# Antibody Fv variants against a DUF5329 domain-containing protein

Target, a DUF5329 domain-containing protein from Pseudomonadota: MKRLALVVLWFAASALAGPAPPPVVAREVAQLFTALEQSGCDFQRNGSWHTAAEASAHLRRKYDYLLKKGLVTSSERFIQLAASRSSLSGQPYHVRCGDAAPVESSTWFGRRLVEIRARAGALAH

Starting Fv, numbered sequentially along each chain: VH: QVQLVQSGAEVKKPGASVKVSCKASGYTFTGYLMHWVRQAPGQGLEWMGRIEPDEGDTKYAPRLQDRVTMTRDTSTSTVYMELSSLRSEDTAVYYCARDAMSAEGTDIYWGQGTTVTVSS VL: DVVMTQSPLSLPVTLGQPASISCKSSQSLLYIDGNDDLNWFQQRPGQSPRRLIYEASNRDSGVPDRFSGSGSGTDFTLKISRVEAEDVGVYYCMQDLDVPMTFGQGTRLEIK

Folding the sequences together gives this model.
């Protein structure tokens, strides 16, 4: 079930009208979504807290829009344009994990990206 | 309030270049795309390209890409469109138009237009 | 390039009567998000264009509800339920799925 969904998403993404992101960016963004979905954290947008799964669905809709516009030129741009703040309110998103104080979503995703890149570099060596 | 104010009308000879400016105000300049669209007299609309003004990334219509350059100056919130090797068929009104980078912020605003006349 | 074909190109309408404009694209405008990347613009005499409809059927902010868009895939329609004097102008469909973005030829709406 989960493996088939990943295969379907890959083919759907490669069938996009407009330019696809660089392959490294596509992989890193997919890993950022996985990190969110597996985090067990809550995600705040527009004054309300959402589960990681709800947050992931919201950010995937934003990601698809950015892909259509050719704006996902780096994983940092994805974080900045999709995962950092509400387009409507301009307010930052927040992530809360367990009893820890909430952090800005941009900070949370930025740290995950560092971890993702560190793992990728370790495997290359 | 969102405003896009374009530079004034220009008269050019064939083979020259023109650079049209579009100064933005009333919003975060780097948060929105800027398109250029032209309209020859009595004709329809032609998309020329767009610039993403934060990083300066551009996309151009393929039939113009050899002659068009779009740039921006973030310190003055201004986008520029330069068209080189002008021909009489480049005579048109040139518009800048602001477009959203998000489905949630969809409003489009247009500049007043700049008439460029190419005549021998 | 995606070719956008409008009909009719000239549309004389009696004030207060409905108007309908067709737009056909040379390929499907349906995107993976389930939305069609089809827009309708109005250009009044001597003015800059104004978007009326995005994603085939969504009215832009401040657009009167007498304007409606419909269709999917390759066939789209703009309807004006009751034409008013201020509706005189040229109407363009436009696709923003593929680069270059392309417009239809325009439909000139006039009051007869």
């Amino acid at each position: 079930m989960k493996r088939l969904a990943l295969v379907v998403l890959w083919f759907a993404a490669s069938a996009l009208a407009g330019p696809a992101p660089p392959p490294v960016v596509a992989r890193e963004v997919a890993q950022l979504f996985t990190a969110l979905e597996q985090s067990g954290c809550d995600f705040q947008r527009n004054g309300s807290w959402h589960t990681a799964a709800e947050a992931s669905a919201h950010l995937r809709r934003k990601y698809d829009y950015l892909l259509k516009k050719g704006l996902v030129t780096s994983s940092e741009r994805f974080i900045q344009l999709a995962a950092s703040r509400s387009s409507l309110s301009g307010q930052p998103y927040h992530v809360r994990c367990g009893d820890a104080a909430p952090v800005e979503s941009s900070t949370w995703f930025g740290r995950r990206l560092v971890e993702i890149r560190a793992r990728a570099g370790a495997l290359a060596h | 309030q969102v405003q896009l104010v374009q530079s004034g009308a220009e008269v050019k000879k064939p083979g020259a270049s023109v650079k049209v400016s579009c100064k933005a105000s009333g919003y975060t300049f780097t948060g929105y795309l800027m398109h250029w669209v032209r309209q020859a007299p009595g004709q329809g609309l032609e998309w020329m390209g767009r610039i993403e003004p934060d990083e300066g990334d551009t996309k151009y219509a393929p039939r113009l890409q050899d002659r068009v350059t779009m740039t921006r100056d973030t310190s003055t919130s201004t986008v520029y469109m330069e068209l080189s090797s002008l021909r009489s068929e480049d005579t048109a009104v040139y518009y800048c138009a602001r477009d959203a980078m998000s489905a949630e912020g969809t409003d489009i605003y247009w500049g007043q237009g700049t008439t460029v006349t190419v005549s021998s | 390039d995606v070719v956008m074909t409008q009909s009719p190109l000239s549309l004389p309408v009696t004030l207060g009567q409905p108007a309908s404009i067709s737009c056909k694209s040379s390929q499907s405008l349906l995107y993976i998000d389930g939305n069609d990347d089809l827009n309708w613009f109005q250009q009044r005499p001597g003015q800059s264009p104004r978007r009326l409809i995005y994603e085939a059927s969504n009215r832009d902010s401040g657009v009167p509800d007498r304007f409606s868009g419909s269709g999917s895939g390759t066939d789209f329609t703009l309807k004006i339920s009751r034409v008013e004097a201020e509706d005189v102008g040229v109407y363009y469909c436009m696709q923003d799925l593929d680069v270059p973005m392309t417009f239809g030829q325009g439909t000139r709406l006039e009051i007869k």

All structures and binding effects below were predicted by a model, and experiments might show something different.

## 1. Heavy-chain Ser102→Tyr

Ser102, in CDR-H3, hydrogen-bonded to target Ser87. Replacing it with tyrosine improved predicted binding, and this variant became the template for further replacements. Tyr102 lay against target Lys62 and Ser87 and hydrogen-bonded to the backbone of Leu81, while its own backbone bonded to target Tyr65. Heavy-chain Glu104 gained a hydrogen bond to target Ser87. The larger side chain probably reached surface that serine could not.

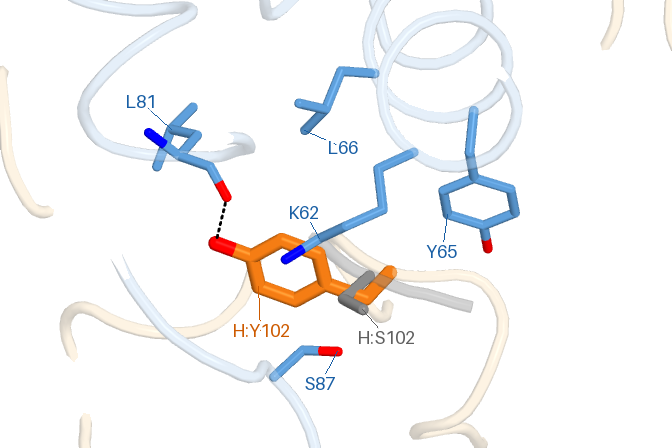
Heavy-chain Ser102→Tyr, with the old side chain gray, the new one orange, and target Lys62, Tyr65, Leu81 and Ser87 blue. The close-ups each come from a single predicted structure, whose polar contacts are dashed; the text goes by what most predictions agree on, which may be fewer bonds.

## 2. Heavy-chain Glu55→Tyr + light-chain Tyr31→Asn

Glu55 in CDR-H2 formed a salt bridge with target Arg77. Tyr31 in CDR-L1 rested on target Asp64 and Lys68 and hydrogen-bonded to their backbones. Predicted binding was greatly reduced, and the Fv could not be placed reliably. Losing either set of contacts might have been responsible.

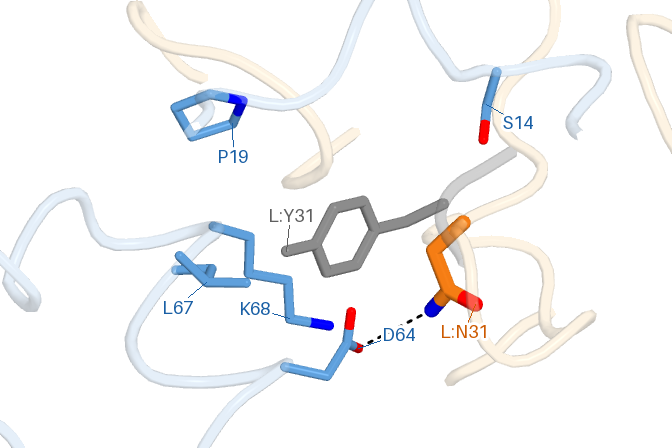
Light-chain Tyr31→Asn, with target Asp64, Leu67 and Lys68.

## 3. Light-chain Pro100→His

Pro100 in CDR-L3 had no stable contact with the target. Histidine here reduced predicted binding. It made no stable contact either, although light-chain Asp96 and Val99 now engaged target Lys69 and heavy-chain Tyr102 lost its bond to target Leu81. Proline may have helped indirectly by holding the loop's shape.

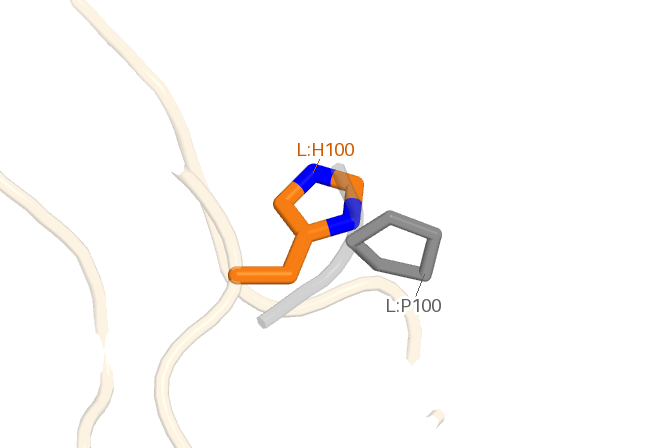
Light-chain Pro100→His, with no target residue near enough to draw.

## 4. Heavy-chain Ala103→Gly + light-chain Ile32→Ser

Ala103 in CDR-H3 sat against target Tyr65, and Ile32 in CDR-L1 against target Asp64. Together the replacements reduced predicted binding. Neither new residue held its contact, and the Fv shifted, with heavy-chain Asp99 trading its salt bridge to target Lys69 for a hydrogen bond to Tyr65. The smaller residues probably loosened the fit.

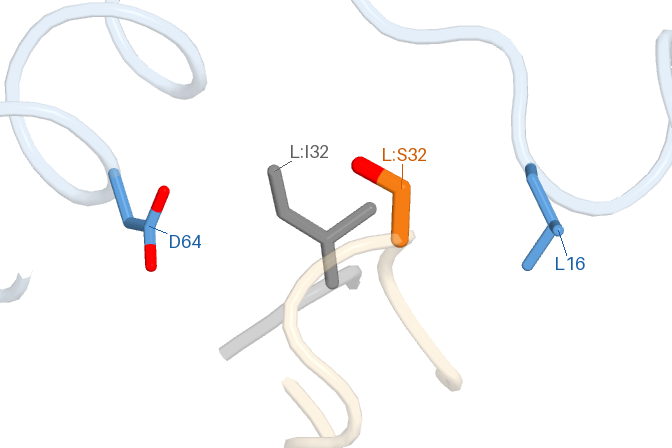
Light-chain Ile32→Ser, with target Leu16 and Asp64.

## 5. Light-chain Ile32→Gly

This replacement removed the CDR-L1 side chain that leaned on target Asp64. The result was a large reduction in predicted binding, with no dependable bound arrangement. Lost packing or a more flexible loop could have contributed.

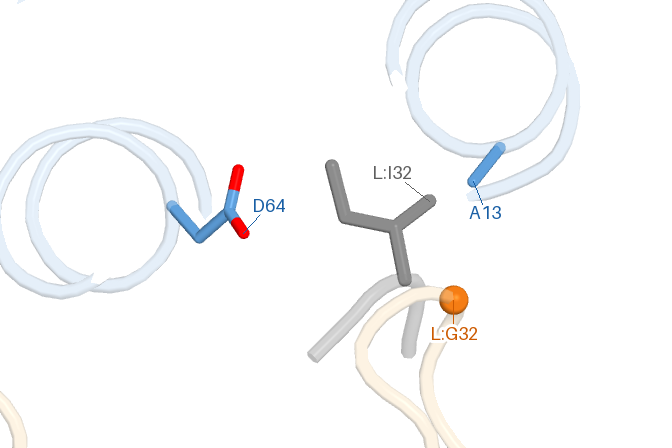
Light-chain Ile32→Gly, with target Ala13 and Asp64.

## 6. Heavy-chain Ala103→Gly

Ala103, which touched target Tyr65, was now replaced alone. Predicted binding was reduced. Glycine only grazed Tyr65, and heavy-chain Leu33 lost its contact with target Lys69. The alanine methyl group likely supplied both packing and some restraint on CDR-H3.

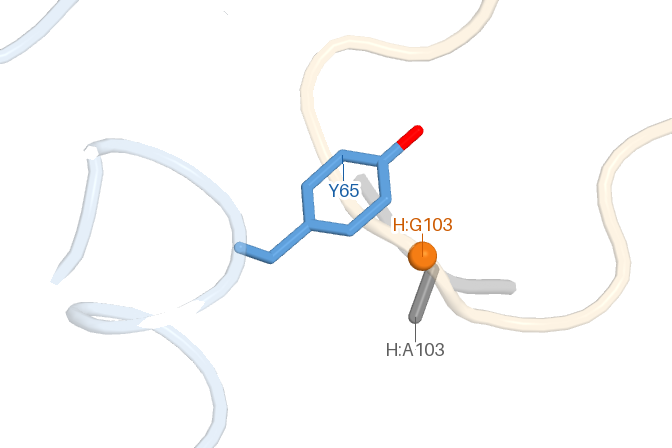
Heavy-chain Ala103→Gly, with target Tyr65.

## 7. Light-chain Tyr31→Thr

In the template, Tyr31 combined packing and backbone hydrogen bonds at target Asp64 and Lys68. Threonine sharply reduced predicted binding and left the Fv's placement uncertain. Like asparagine in variant 2, it was probably too short to cover this stretch of helix and reach its backbone.

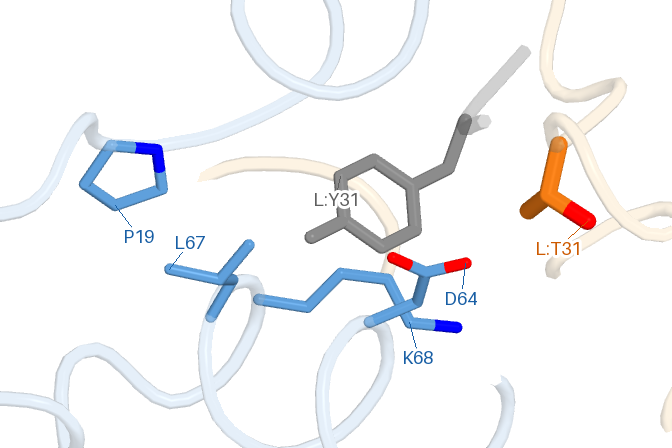
Light-chain Tyr31→Thr, with target Pro19, Asp64, Leu67 and Lys68.

## 8. Light-chain Ile32→Val + light-chain Asp96→Tyr

Ile32 contacted target Asp64, while Asp96 in CDR-L3 only brushed target Lys68 and Lys69. For this pair, predicted binding was greatly reduced, and no reliable complex emerged. Exchanging a negative charge near the lysines for a bulky ring may have hurt, but that could not be separated from shortening Ile32.

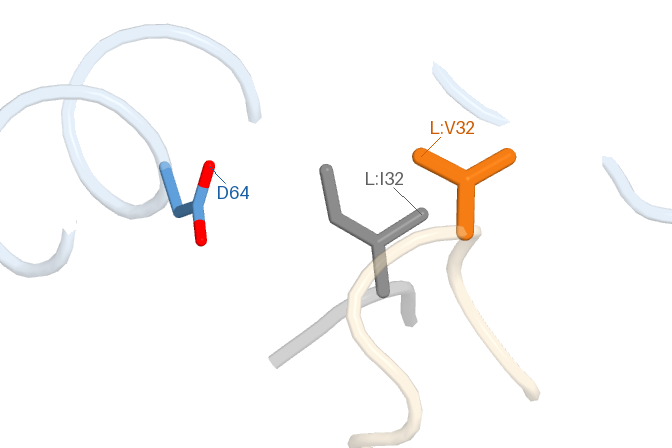
Light-chain Ile32→Val, with target Asp64.

## 9. Light-chain Ile32→Lys

A positive side chain took the place of the isoleucine touching target Asp64. Predicted binding was reduced. Lys32 skimmed target Asp64 and Leu67 without forming a salt bridge. The Fv shifted and lost hydrogen bonds, including that from light-chain Tyr31 to target Asp64. An opposite charge nearby apparently did not make up for the disturbed fit.

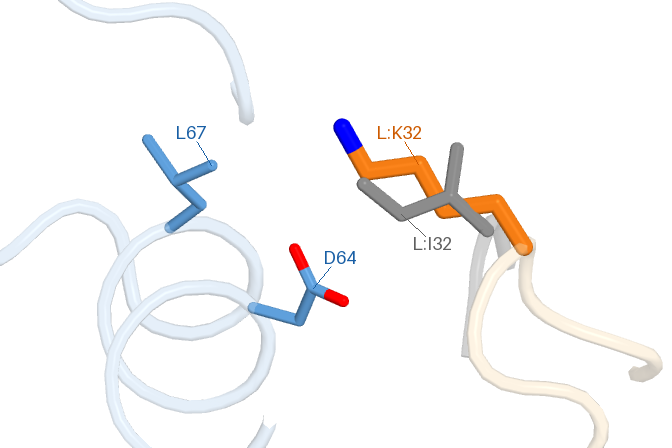
Light-chain Ile32→Lys, with target Asp64 and Leu67.

## 10. Heavy-chain Thr28→Ile + heavy-chain Glu52→Phe

Thr28 in CDR-H1 had no lasting target contact. Glu52 in CDR-H2 lay against target Leu71 and formed a salt bridge with Arg77. Predicted binding improved greatly, and the variant became the template.

Ile28 met target Gly90, and Phe52 nestled against target Leu71 and Leu81. As the Fv shifted, heavy-chain Tyr32 gained a hydrogen bond to the backbone of target Ser87, and heavy-chain Asp99 to target Tyr65. Heavy-chain Tyr102 let go of target Lys62 and Leu81. An aromatic ring plausibly suited the leucines better than a carboxylate, especially as heavy-chain Asp54 and Glu55 still paired with target Arg77. Neither replacement was tried alone, so their separate contributions remained unknown.

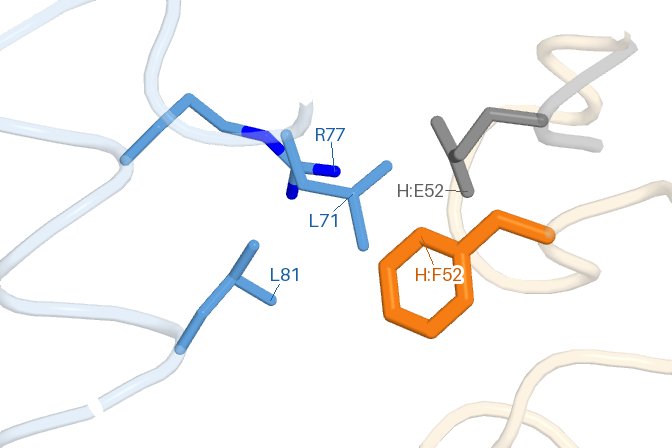
Heavy-chain Glu52→Phe, with target Leu71, Arg77 and Leu81.

## 11. Heavy-chain Met101→Ala + light-chain Asp33→Gly

In the new template, Met101 in CDR-H3 rested on target Tyr65, and Asp33 in CDR-L1 on target Asp64. Trimming both reduced predicted binding. Ala101 only brushed target Ser87, Gly33 held no contact, and heavy-chain Asp99 lost its bond to target Tyr65. Lost packing at either site was a likely cause.

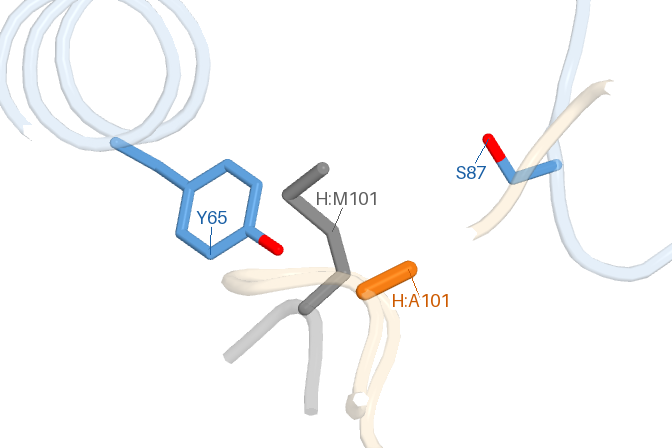
Heavy-chain Met101→Ala, with target Tyr65 and Ser87.

## 12. Heavy-chain Asp99→Thr + light-chain Asp98→Gly

Asp99 in CDR-H3 hydrogen-bonded to target Tyr65 and formed a salt bridge with Lys69, whereas Asp98 in CDR-L3 had no regular target partner. A large reduction in predicted binding followed. Neither new residue engaged the target, and the Fv moved, parting heavy-chain Ile28 from target Gly90 and heavy-chain Ala103 from target Arg61 and Lys62. Loss of the Asp99 carboxylate seemed the simplest explanation, although Gly98 might also have altered its loop.

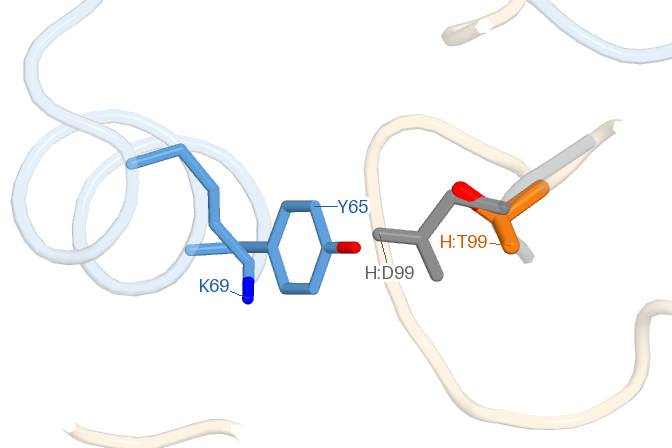
Heavy-chain Asp99→Thr, with target Tyr65 and Lys69.

## 13. Light-chain Ile32→Gly

This replacement was repeated on the current template, where Ile32 no longer touched the target consistently. It reduced predicted binding. Gly32 also stayed out of contact. Light-chain Asp33 gained a salt bridge to target Lys68, but heavy-chain Ala103 and Glu104 lost their hold on target Lys62. The effect appeared indirect, perhaps because isoleucine helped shape CDR-L1.

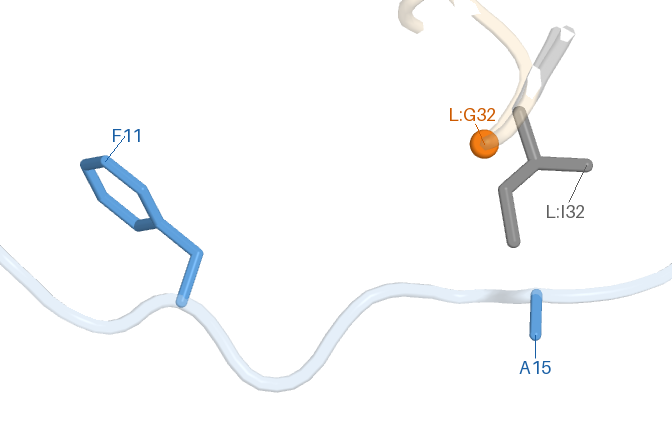
Light-chain Ile32→Gly, with target Phe11 and Ala15.

## 14. Heavy-chain Asp57→Leu

Asp57 in CDR-H2 made only glancing contact with target Leu71 and Arg77. Predicted binding was essentially unchanged, and the template was kept. Leu57 lightly touched target Gly70 and Leu71. Light-chain Asp96 gained a salt bridge to target Lys68, while heavy-chain Arg50 came near the like charge of target Lys69. These effects may have cancelled, or the position was too peripheral to matter.

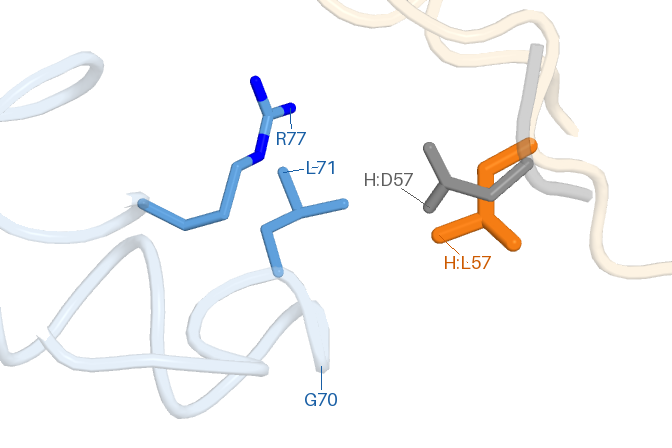
Heavy-chain Asp57→Leu, with target Gly70, Leu71 and Arg77.

## 15. Light-chain Leu97→Gln

Leu97 in CDR-L3 scarcely reached target Lys68. Glutamine left predicted binding about the same and was not carried forward. It grazed target Ala17 and Gly18, suggesting that neither side chain contributed much.

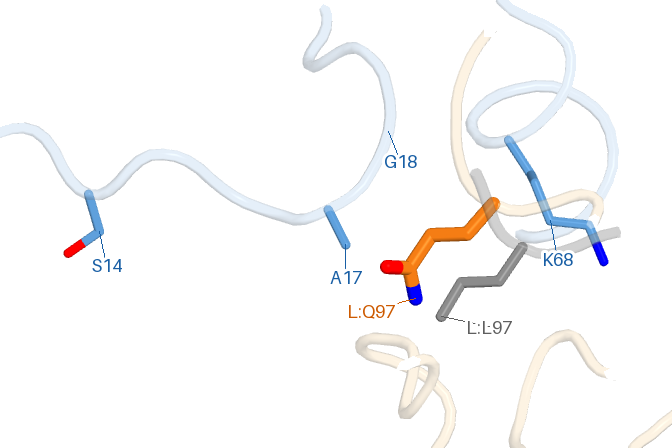
Light-chain Leu97→Gln, with target Ala17, Gly18 and Lys68.

## 16. Heavy-chain Leu33→Gln

Leu33 in CDR-H1 sat against target Lys69 and Leu71. With glutamine, predicted binding was greatly reduced. Gln33 kept those contacts and added a hydrogen bond to target Tyr65, but heavy-chain Ala103 left target Arg61 and Lys62, and light-chain Tyr31 lost its bond to target Asp64. Placing a polar amide in a largely nonpolar site probably cost more than the new bond returned.

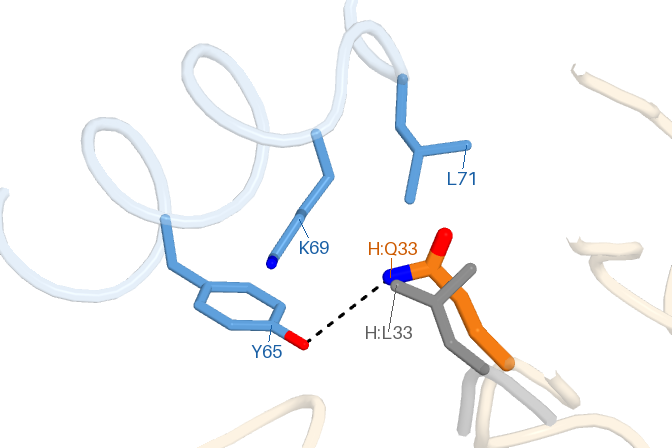
Heavy-chain Leu33→Gln, with target Tyr65, Lys69 and Leu71.

## Final design and target preferences

The best design was variant 10, carrying heavy-chain Thr28→Ile + Glu52→Phe + Ser102→Tyr. Its predicted binding was greatly improved over the start, and its interface was modelled with confidence.

Final sequence: VH: QVQLVQSGAEVKKPGASVKVSCKASGYIFTGYLMHWVRQAPGQGLEWMGRIFPDEGDTKYAPRLQDRVTMTRDTSTSTVYMELSSLRSEDTAVYYCARDAMYAEGTDIYWGQGTTVTVSS VL: DVVMTQSPLSLPVTLGQPASISCKSSQSLLYIDGNDDLNWFQQRPGQSPRRLIYEASNRDSGVPDRFSGSGSGTDFTLKISRVEAEDVGVYYCMQDLDVPMTFGQGTRLEIK

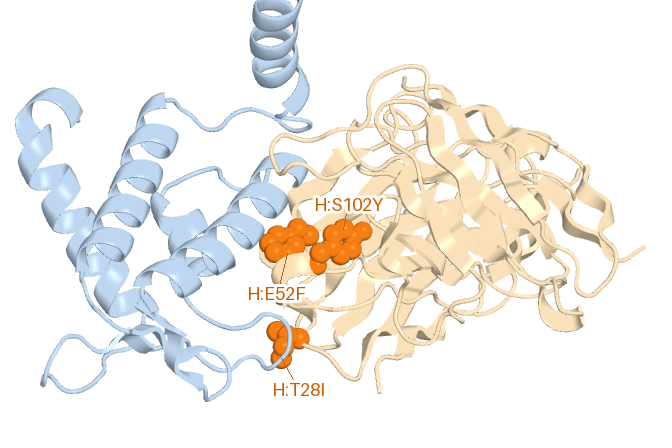
The whole final complex, with the target pale blue, the binder pale orange, and side chains that differ from the start as orange spheres.

The predictions favored nonpolar side chains around target Leu71 and Leu81, supplied by heavy-chain Leu33 and Phe52, the latter tested only alongside Ile28. Acidic residues met the surrounding positive charges: heavy-chain Asp54 and Glu55 at target Arg77, heavy-chain Asp99 at target Lys69, heavy-chain Glu104 at target Lys62, and light-chain Asp37 at target Lys68.

Along the target helix from Arg61 to Lys69, the predictions favored light-chain Tyr31, with its ring and hydroxyl, and alanine over glycine at heavy-chain 103. Tyrosine was preferred to serine at heavy-chain 102, although its early contacts did not persist in the final complex.

The predictions argued against shrinking light-chain Tyr31, making heavy-chain Leu33 polar, or replacing light-chain Ile32 or Pro100, which mattered even without stable target contact. Paired replacements also suggested keeping heavy-chain Asp99 and Met101. Heavy-chain 57 and light-chain 97 tolerated the replacements tried, with no predicted gain.